The target is a DUF2300 domain-containing protein from Pseudomonas.

Target sequence: MDNPVASCEALPAAQDWLQKQRRGWRQRLESEVGYNEVNTFAVCRLAFGNPYVDRERQRIYVRGVLSLQDRLDLTHEYLHLAFDAHPNGQDETYIEGLARHLLLE

Starting binder sequence: SGILLKSLEKKARVIVKGKEYDAHLVVNILENSKGNLVLDIAVGFFKNGELAKEIQSLKEFPRKYLDKVIEKARENLDDYFEEFVEAYRAQ

Here is the predicted structure of the unmutated complex.
Amino acid sequence: MDNPVASCEALPAAQDWLQKQRRGWRQRLESEVGYNEVNTFAVCRLAFGNPYVDRERQRIYVRGVLSLQDRLDLTHEYLHLAFDAHPNGQDETYIEGLARHLLLE
Amino acid sequence: SGILLKSLEKKARVIVKGKEYDAHLVVNILENSKGNLVLDIAVGFFKNGELAKEIQSLKEFPRKYLDKVIEKARENLDDYFEEFVEAYRAQ
Repeated sequence: MDNPVASCEALPAAQDWLQKQRRGWRQRLESEVGYNEVNTFAVCRLAFGNPYVDRERQRIYVRGVLSLQDRLDLTHEYLHLAFDAHPNGQDETYIEGLARHLLLE
Repeated sequence: SGILLKSLEKKARVIVKGKEYDAHLVVNILENSKGNLVLDIAVGFFKNGELAKEIQSLKEFPRKYLDKVIEKARENLDDYFEEFVEAYRAQ
């Protein structure tokens, strides 16, 4: 009840997709102030509600990976983890803008 | 979206218009980009393992109230649950 241990239903397709994209984004992202590539994370299925990041457990909770919106959500949450040590990681406008740049441009 | 600070949950079986559902309430307290708290209250209603309905409420608070928001969420957990069940019954 109080601060429950959220289960993680693995999303292998989303995990694999993000791992591939992360490698492809490396050159573009290394120029961003505060970016630190995250090598240890799990992508977990979110059955309902809004996507989020559990920083303590290094987990990303998303609804899926099939739609463009799902992929945008997954990218957005990954960037929260990757910029965790810098104020940009708490800037939703910056994070969403970067996520859209990576996926749409 | 945001970074999770605290999570609370309640699960129970409920009856809505003569049908049984497994109801899962999750209350996530997140930190958003403004540095504010988001109280993200969501309920999923499941029948035979399949999501039939979800209801959600978001409310934002200054970060300095973190302990108060957690305390009130814990105290009101059952009330949130009943409110969402009644909301589904009213549809």

All structures and binding effects here are computed, not measured, and may be mistaken.

What happens when the starting binder takes A42S, Q56S and R74K together? Predicted affinity increases, and this mutant becomes the reference. In the binder's third strand, S42 rests against target F48 as the alanine did, while position 56 still only grazes target G49 and N50. The helix residue K74 gives up the arginine's salt bridge to target D2, and binder S7 loses a backbone hydrogen bond to target N3. Binder D40 gains a hydrogen bond to target N50, which may help, but the contacts do not clearly explain the improvement.

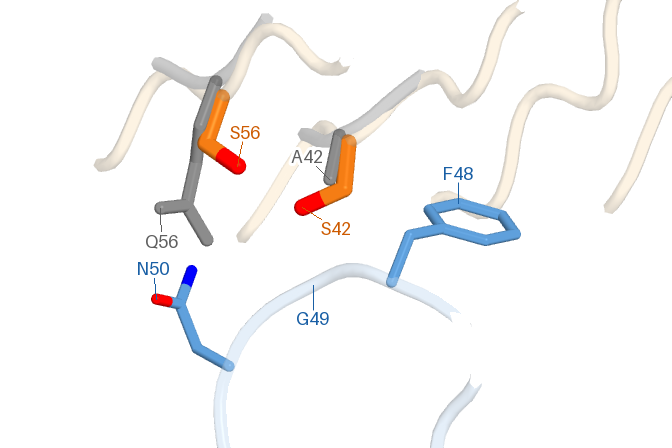
A42S and Q56S near target F48, G49 and N50, with old side chains in gray, new ones in orange and target residues in blue. Here and below, any dashes link polar atoms that lie close in one sampled model; the text counts only contacts that most of the models share.

How does the binder respond to D40Y and F46V, both in its third strand? The mutant scores far below the reference. D40 had hydrogen-bonded to target N50, and F46 had packed against target F48. The new complex cannot be modelled reliably, so a bulky ring crowding N50 and a valine too short to cover F48 are only possible causes.

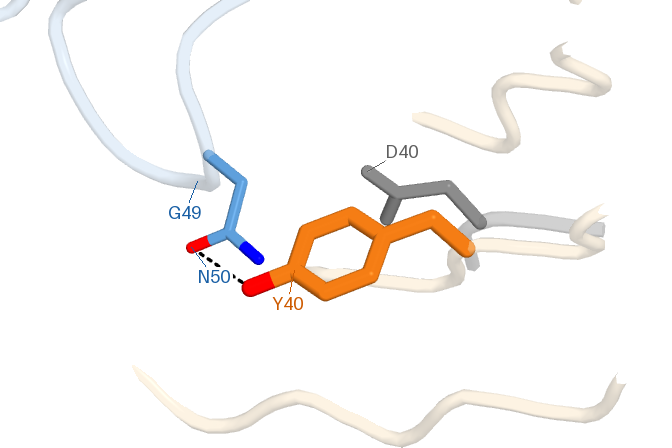
D40Y with target G49 and N50.

What about G2I, L4Y and E9F near the binder's N-terminus? This is a poorer predicted binder than the reference. G2 made a backbone hydrogen bond with target V53, which isoleucine trades for glancing contacts, and binder S1 loses its hydrogen bond to target E77. Y4 preserves the leucine's contacts, while F9 shifts from target P4 to V5. Backbone pairing at the tip may need the compactness of glycine.

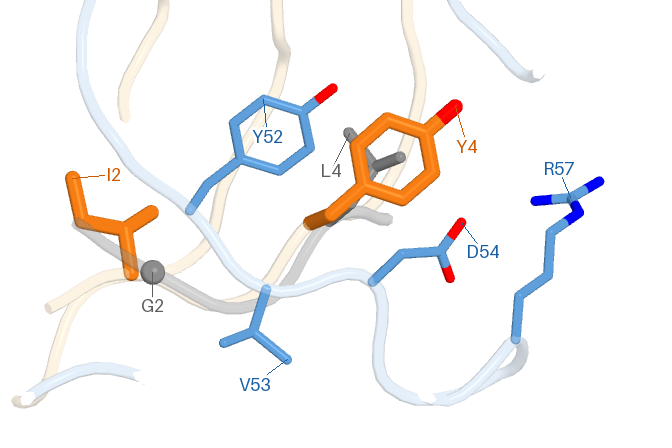
L4Y and G2I beside target Y52, V53, D54 and R57.

Where do I3H, D40N and V43R leave the design? It is expected to be a much weaker binder than the reference. In the first strand, H3 keeps the isoleucine's contact with target R55, hydrogen-bonds to it and also reaches target V53. However, N40 lacks the aspartate's hydrogen bond to target N50, and R43, like the valine, hardly meets target F48. No single change can be blamed, but the new bond at position 3 does not rescue the combination.

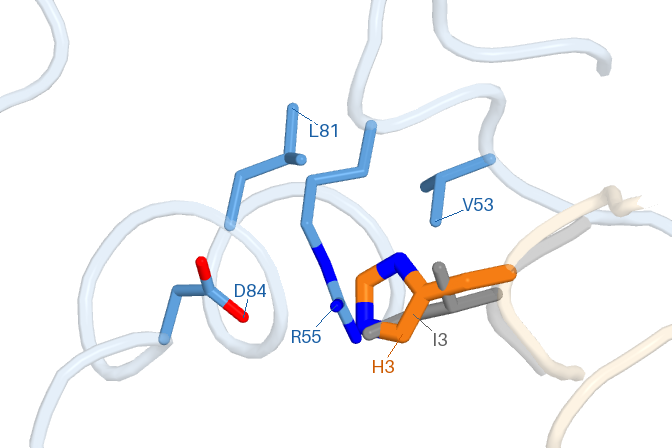
I3H among target V53, R55, L81 and D84.

What is the effect of G44Q with F46L? The calculation strongly disfavors the pair relative to the reference and finds no dependable binding arrangement. Both positions lie in the third strand, where G44 skimmed target F48 and F46 packed against it. Glutamine may fill space that the target's ring needs, and leucine, though hydrophobic, lacks a flat aromatic face.

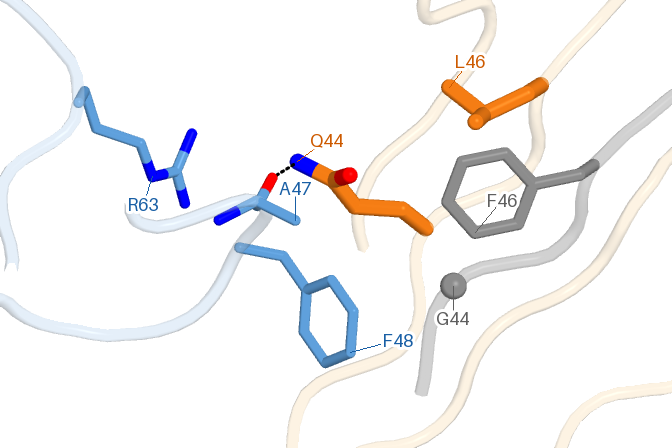
G44Q and F46L near target A47, F48 and R63.

How do E9D, E54M and L58R compare with the reference? Predicted affinity decreases. In the fourth strand, E54 packed on target F48, hydrogen-bonded to the backbone of target G49 and formed a salt bridge with target R63. Methionine retains packing but neither polar interaction, a plausible cost. D9 moves from target P4 to M1 and N3, and binder K6 and S7 gain polar contacts nearby, without making up the difference. Position 58 stays at the fringe of target N50.

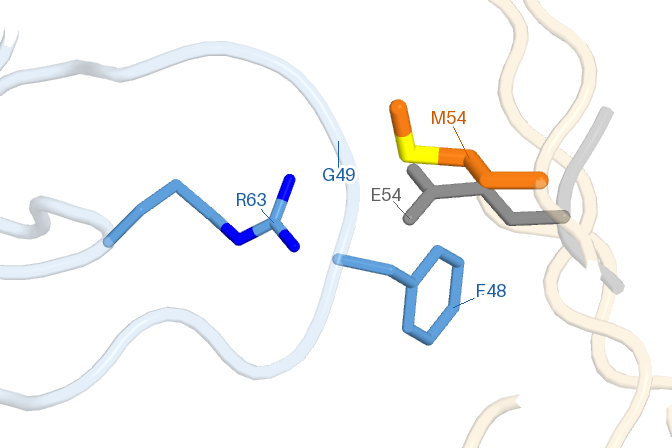
E54M with target F48, G49 and R63.

What follows from combining L30Y, F46K and E54A? The result is a far poorer predicted binder than the reference. Y30, in the second strand, loses the leucine's packing on target Y52. K46 replaces a ring that lay against target F48 with a positive charge close to target R45, where repulsion is likely. A54 cannot reach target R63 and only brushes F48, and binder L51 also lets go of that ring. Much of the enclosure around F48 is therefore gone.

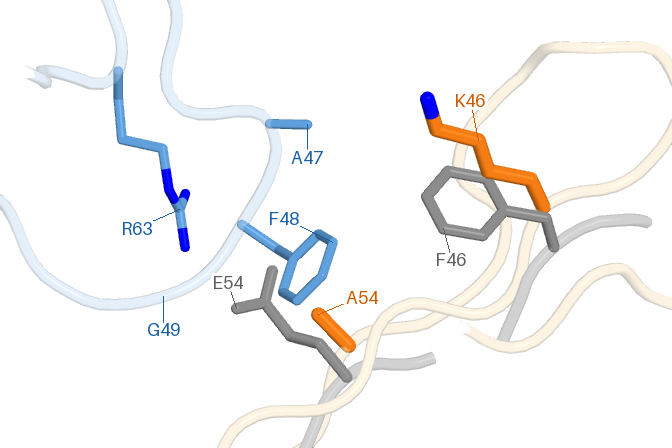
E54A and F46K around target A47, F48, G49 and R63.

How does the pair I3F and E31K fare? It scores above the reference and takes its place, so both changes carry forward. Where isoleucine packed only on target R55, F3 also lies against target V53, H80 and D84, suggesting that a broad ring fills this site better. In the second strand, E31 had just grazed target Q90, and K31 has no lasting contact. The phenylalanine is the more visible explanation, though it is not tested alone.

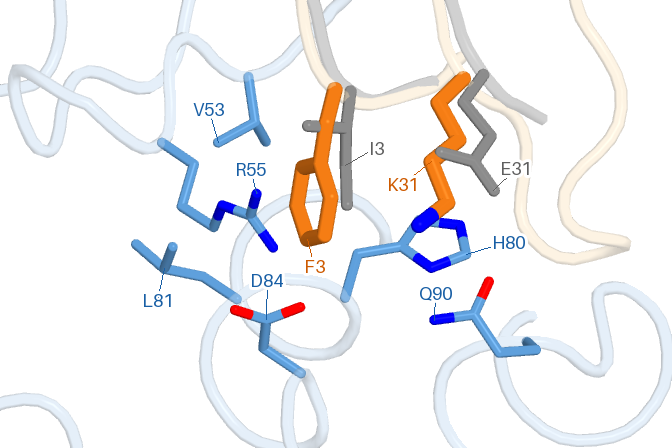
I3F and E31K with target V53, R55, H80, L81, D84 and Q90.

What do F3M, G44S and F46A do? Predicted affinity falls sharply from the reference, and the binder cannot be placed with confidence. The mutant removes the ring that spanned target V53, R55, H80 and D84, removes another from beside target F48, and adds a side chain at the neighboring glycine. Two separate patches are probably disturbed at once.

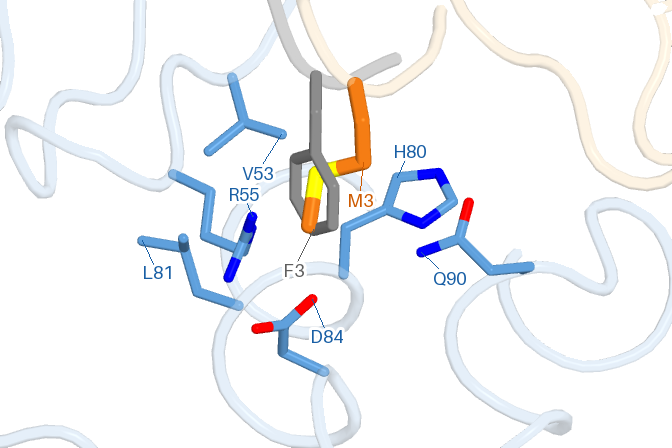
F3M among target V53, R55, H80, L81, D84 and Q90.

And if the changes are E9K and L30S? The mutant is expected to bind much more weakly than the reference. Position 9 touches the target's N-terminal segment only lightly with either side chain. The clearer difference is that serine loses the packing of L30 on target Y52, while binder L4 slips off target D54. Since tyrosine also lost the Y52 contact, a medium-sized aliphatic side chain seems to fit position 30.

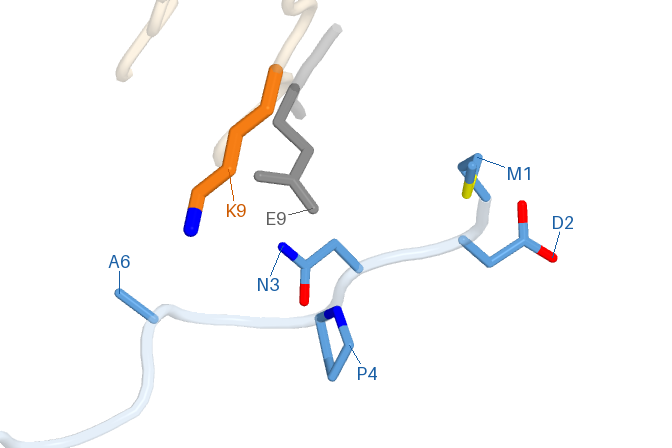
E9K alongside target M1, D2, N3, P4 and A6.

What does the calculation make of E9P and G44N? It heavily disfavors them against the reference and yields no trustworthy complex. E9 had only marginal contact with target D2 and P4, but proline removes a backbone hydrogen-bond donor and could distort the first strand. Asparagine may crowd target F48. Glutamine, serine and asparagine at position 44 have all accompanied a lost binding arrangement, always alongside other changes.

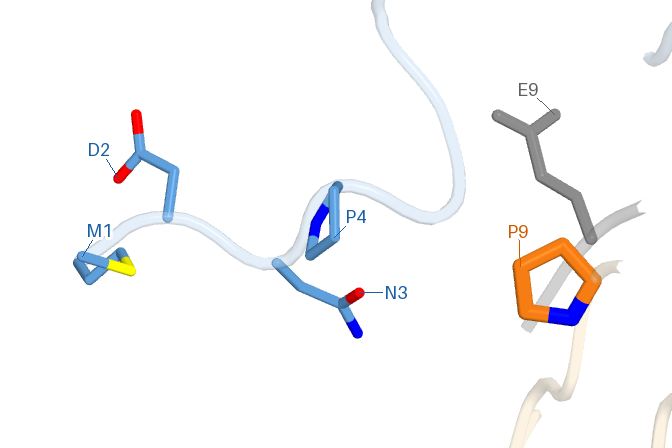
E9P beside target M1, D2, N3 and P4.

How does F3I perform together with Y80D? The mutant scores below the reference. Restoring isoleucine shrinks the contact to target R55 alone, releasing target V53, H80 and D84. This supports the value of the ring at position 3. Binder position 80, in the helix, has no persistent target contact before or after, although aspartate there could affect the binder's own fold.

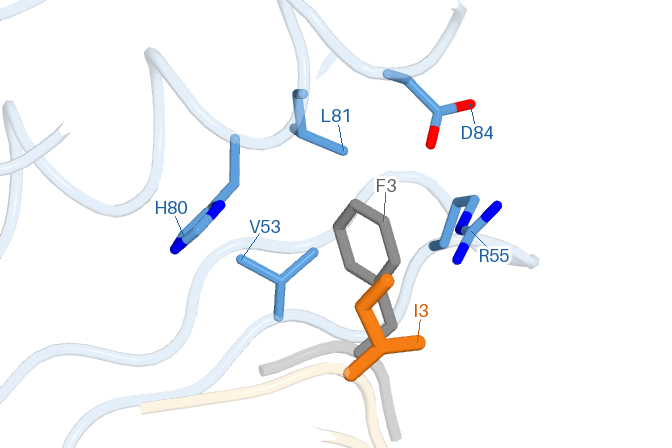
F3I with target V53, R55, H80, L81 and D84.

What comes of F3Y, E9R and K74D? This is a much poorer predicted binder than the reference. Y3 adds hydrogen bonds to target D84 and the backbone of target H80, but loses the phenylalanine's packing on target V53. R9 packs on target P4, which the glutamate only skimmed. Position 74 has no stable contact in either form, though aspartate might repel the acidic target D2. The contacts leave the size of the drop unexplained.

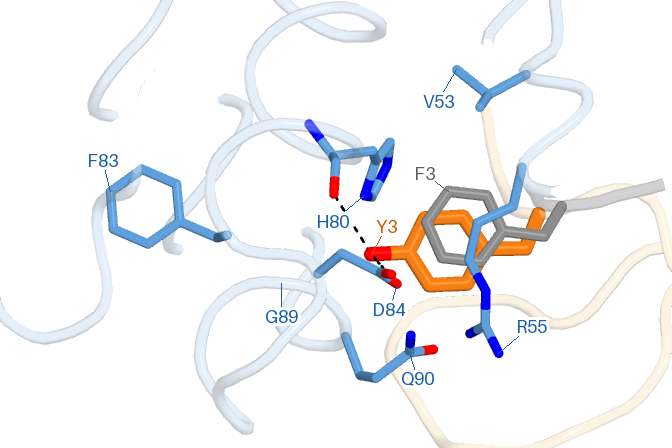
F3Y among target V53, R55, H80, F83, D84, G89 and Q90.

What happens with D40N and E75K? Predicted affinity increases greatly, making this mutant the reference. N40 keeps the aspartate's hydrogen bond to target N50 and now packs against it too. K75 makes no steady contact itself, but its helix neighbor K74 forms a salt bridge with target D2, perhaps because a competing negative charge is gone. The backbone of binder S1 gains a hydrogen bond to target E77, while its bond to target E92 is lost. D40N also appeared in a strongly disfavored mutant, so any benefit from it seems to depend on context.

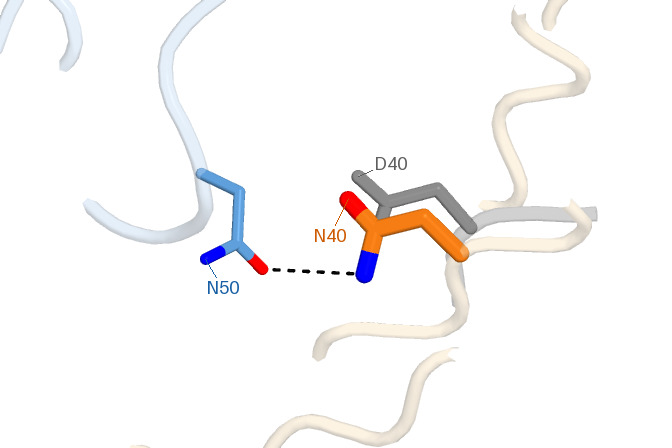
D40N next to target N50.

How do S1G, K6A and S42R affect the design? It scores far below the reference, with no reliable model of the complex. S1 had bonded to target P51 and E77 through its backbone, which glycine could in principle still do. Alanine cannot reproduce the salt bridge from K6 to target D2. Arginine is also much larger than the alanine and serine that fitted against target F48, so crowding at position 42 is a reasonable suspicion.

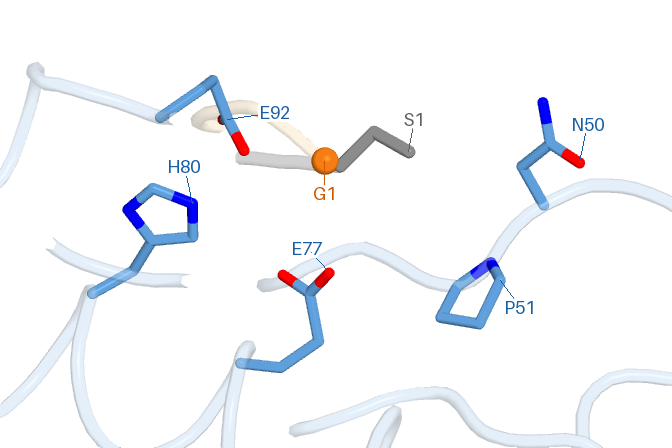
S1G with target N50, P51, E77, H80 and E92.

What is the result of N28A, K34R and K74I? The mutant is expected to be a far weaker binder than the reference. A28 loses only a faint contact with target Y52, and the loop residue R34 packs on target P87 as lysine did. I74 loses both packing and the salt bridge with target D2, and binder K6, S7 and E9 lose contacts with target N3 and M1. A looser hold on the target's N-terminus may be responsible, although an earlier mutant improved while losing the same salt bridge.

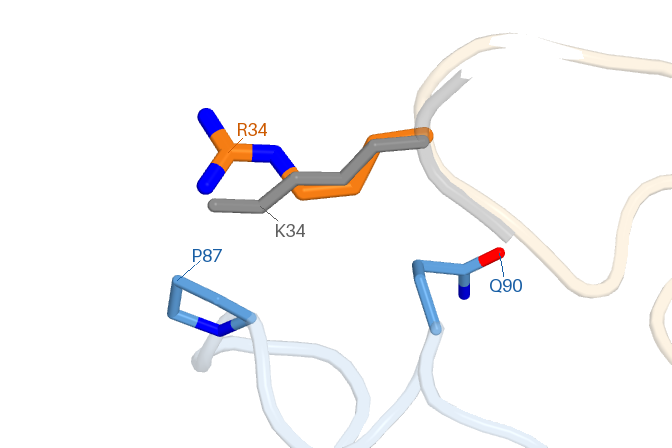
K34R near target P87 and Q90.

Which design comes out best overall? It is the D40N and E75K mutant, which also inherits I3F, E31K, A42S, Q56S and R74K. Its predicted affinity is far above that of the starting binder, and its interface is modelled with confidence.

Final binder sequence: SGFLLKSLEKKARVIVKGKEYDAHLVVNILKNSKGNLVLNISVGFFKNGELAKEISSLKEFPRKYLDKVIEKAKKNLDDYFEEFVEAYRAQ

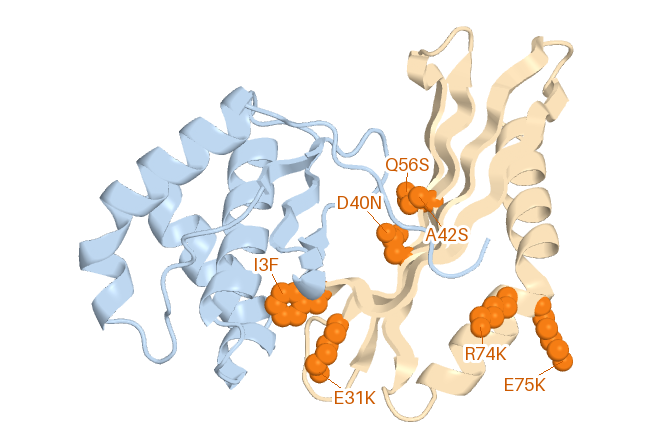
The whole final complex, with the target in pale blue, the binder in pale orange and side chains that differ from the start as orange spheres.

What, then, does this target want from a binder? The predictions favor a compact tip, with binder S1, G2 and L4 making backbone bonds to target P51, V53 and E77, and a phenylalanine at position 3 against target V53, R55, H80, L81 and D84. They favor enclosing target F48 with binder H24, V26, F46, L51 and E54, with a small residue at 42 and glycine at 44. Glutamate at 54 also pairs with target R63, leucine at 30 covers target Y52, and asparagine at 40 meets target N50. Positive side chains at 6 and 74 complement target D2, with lysine at 75 possibly assisting.

The calculation disfavors mutants that replace F46, L30 or E54, add bulk at 2 or 44, put arginine at 42, or exchange F3 even for a side chain that makes more hydrogen bonds. Because every mutant combines changes, these preferences for individual positions remain inferences.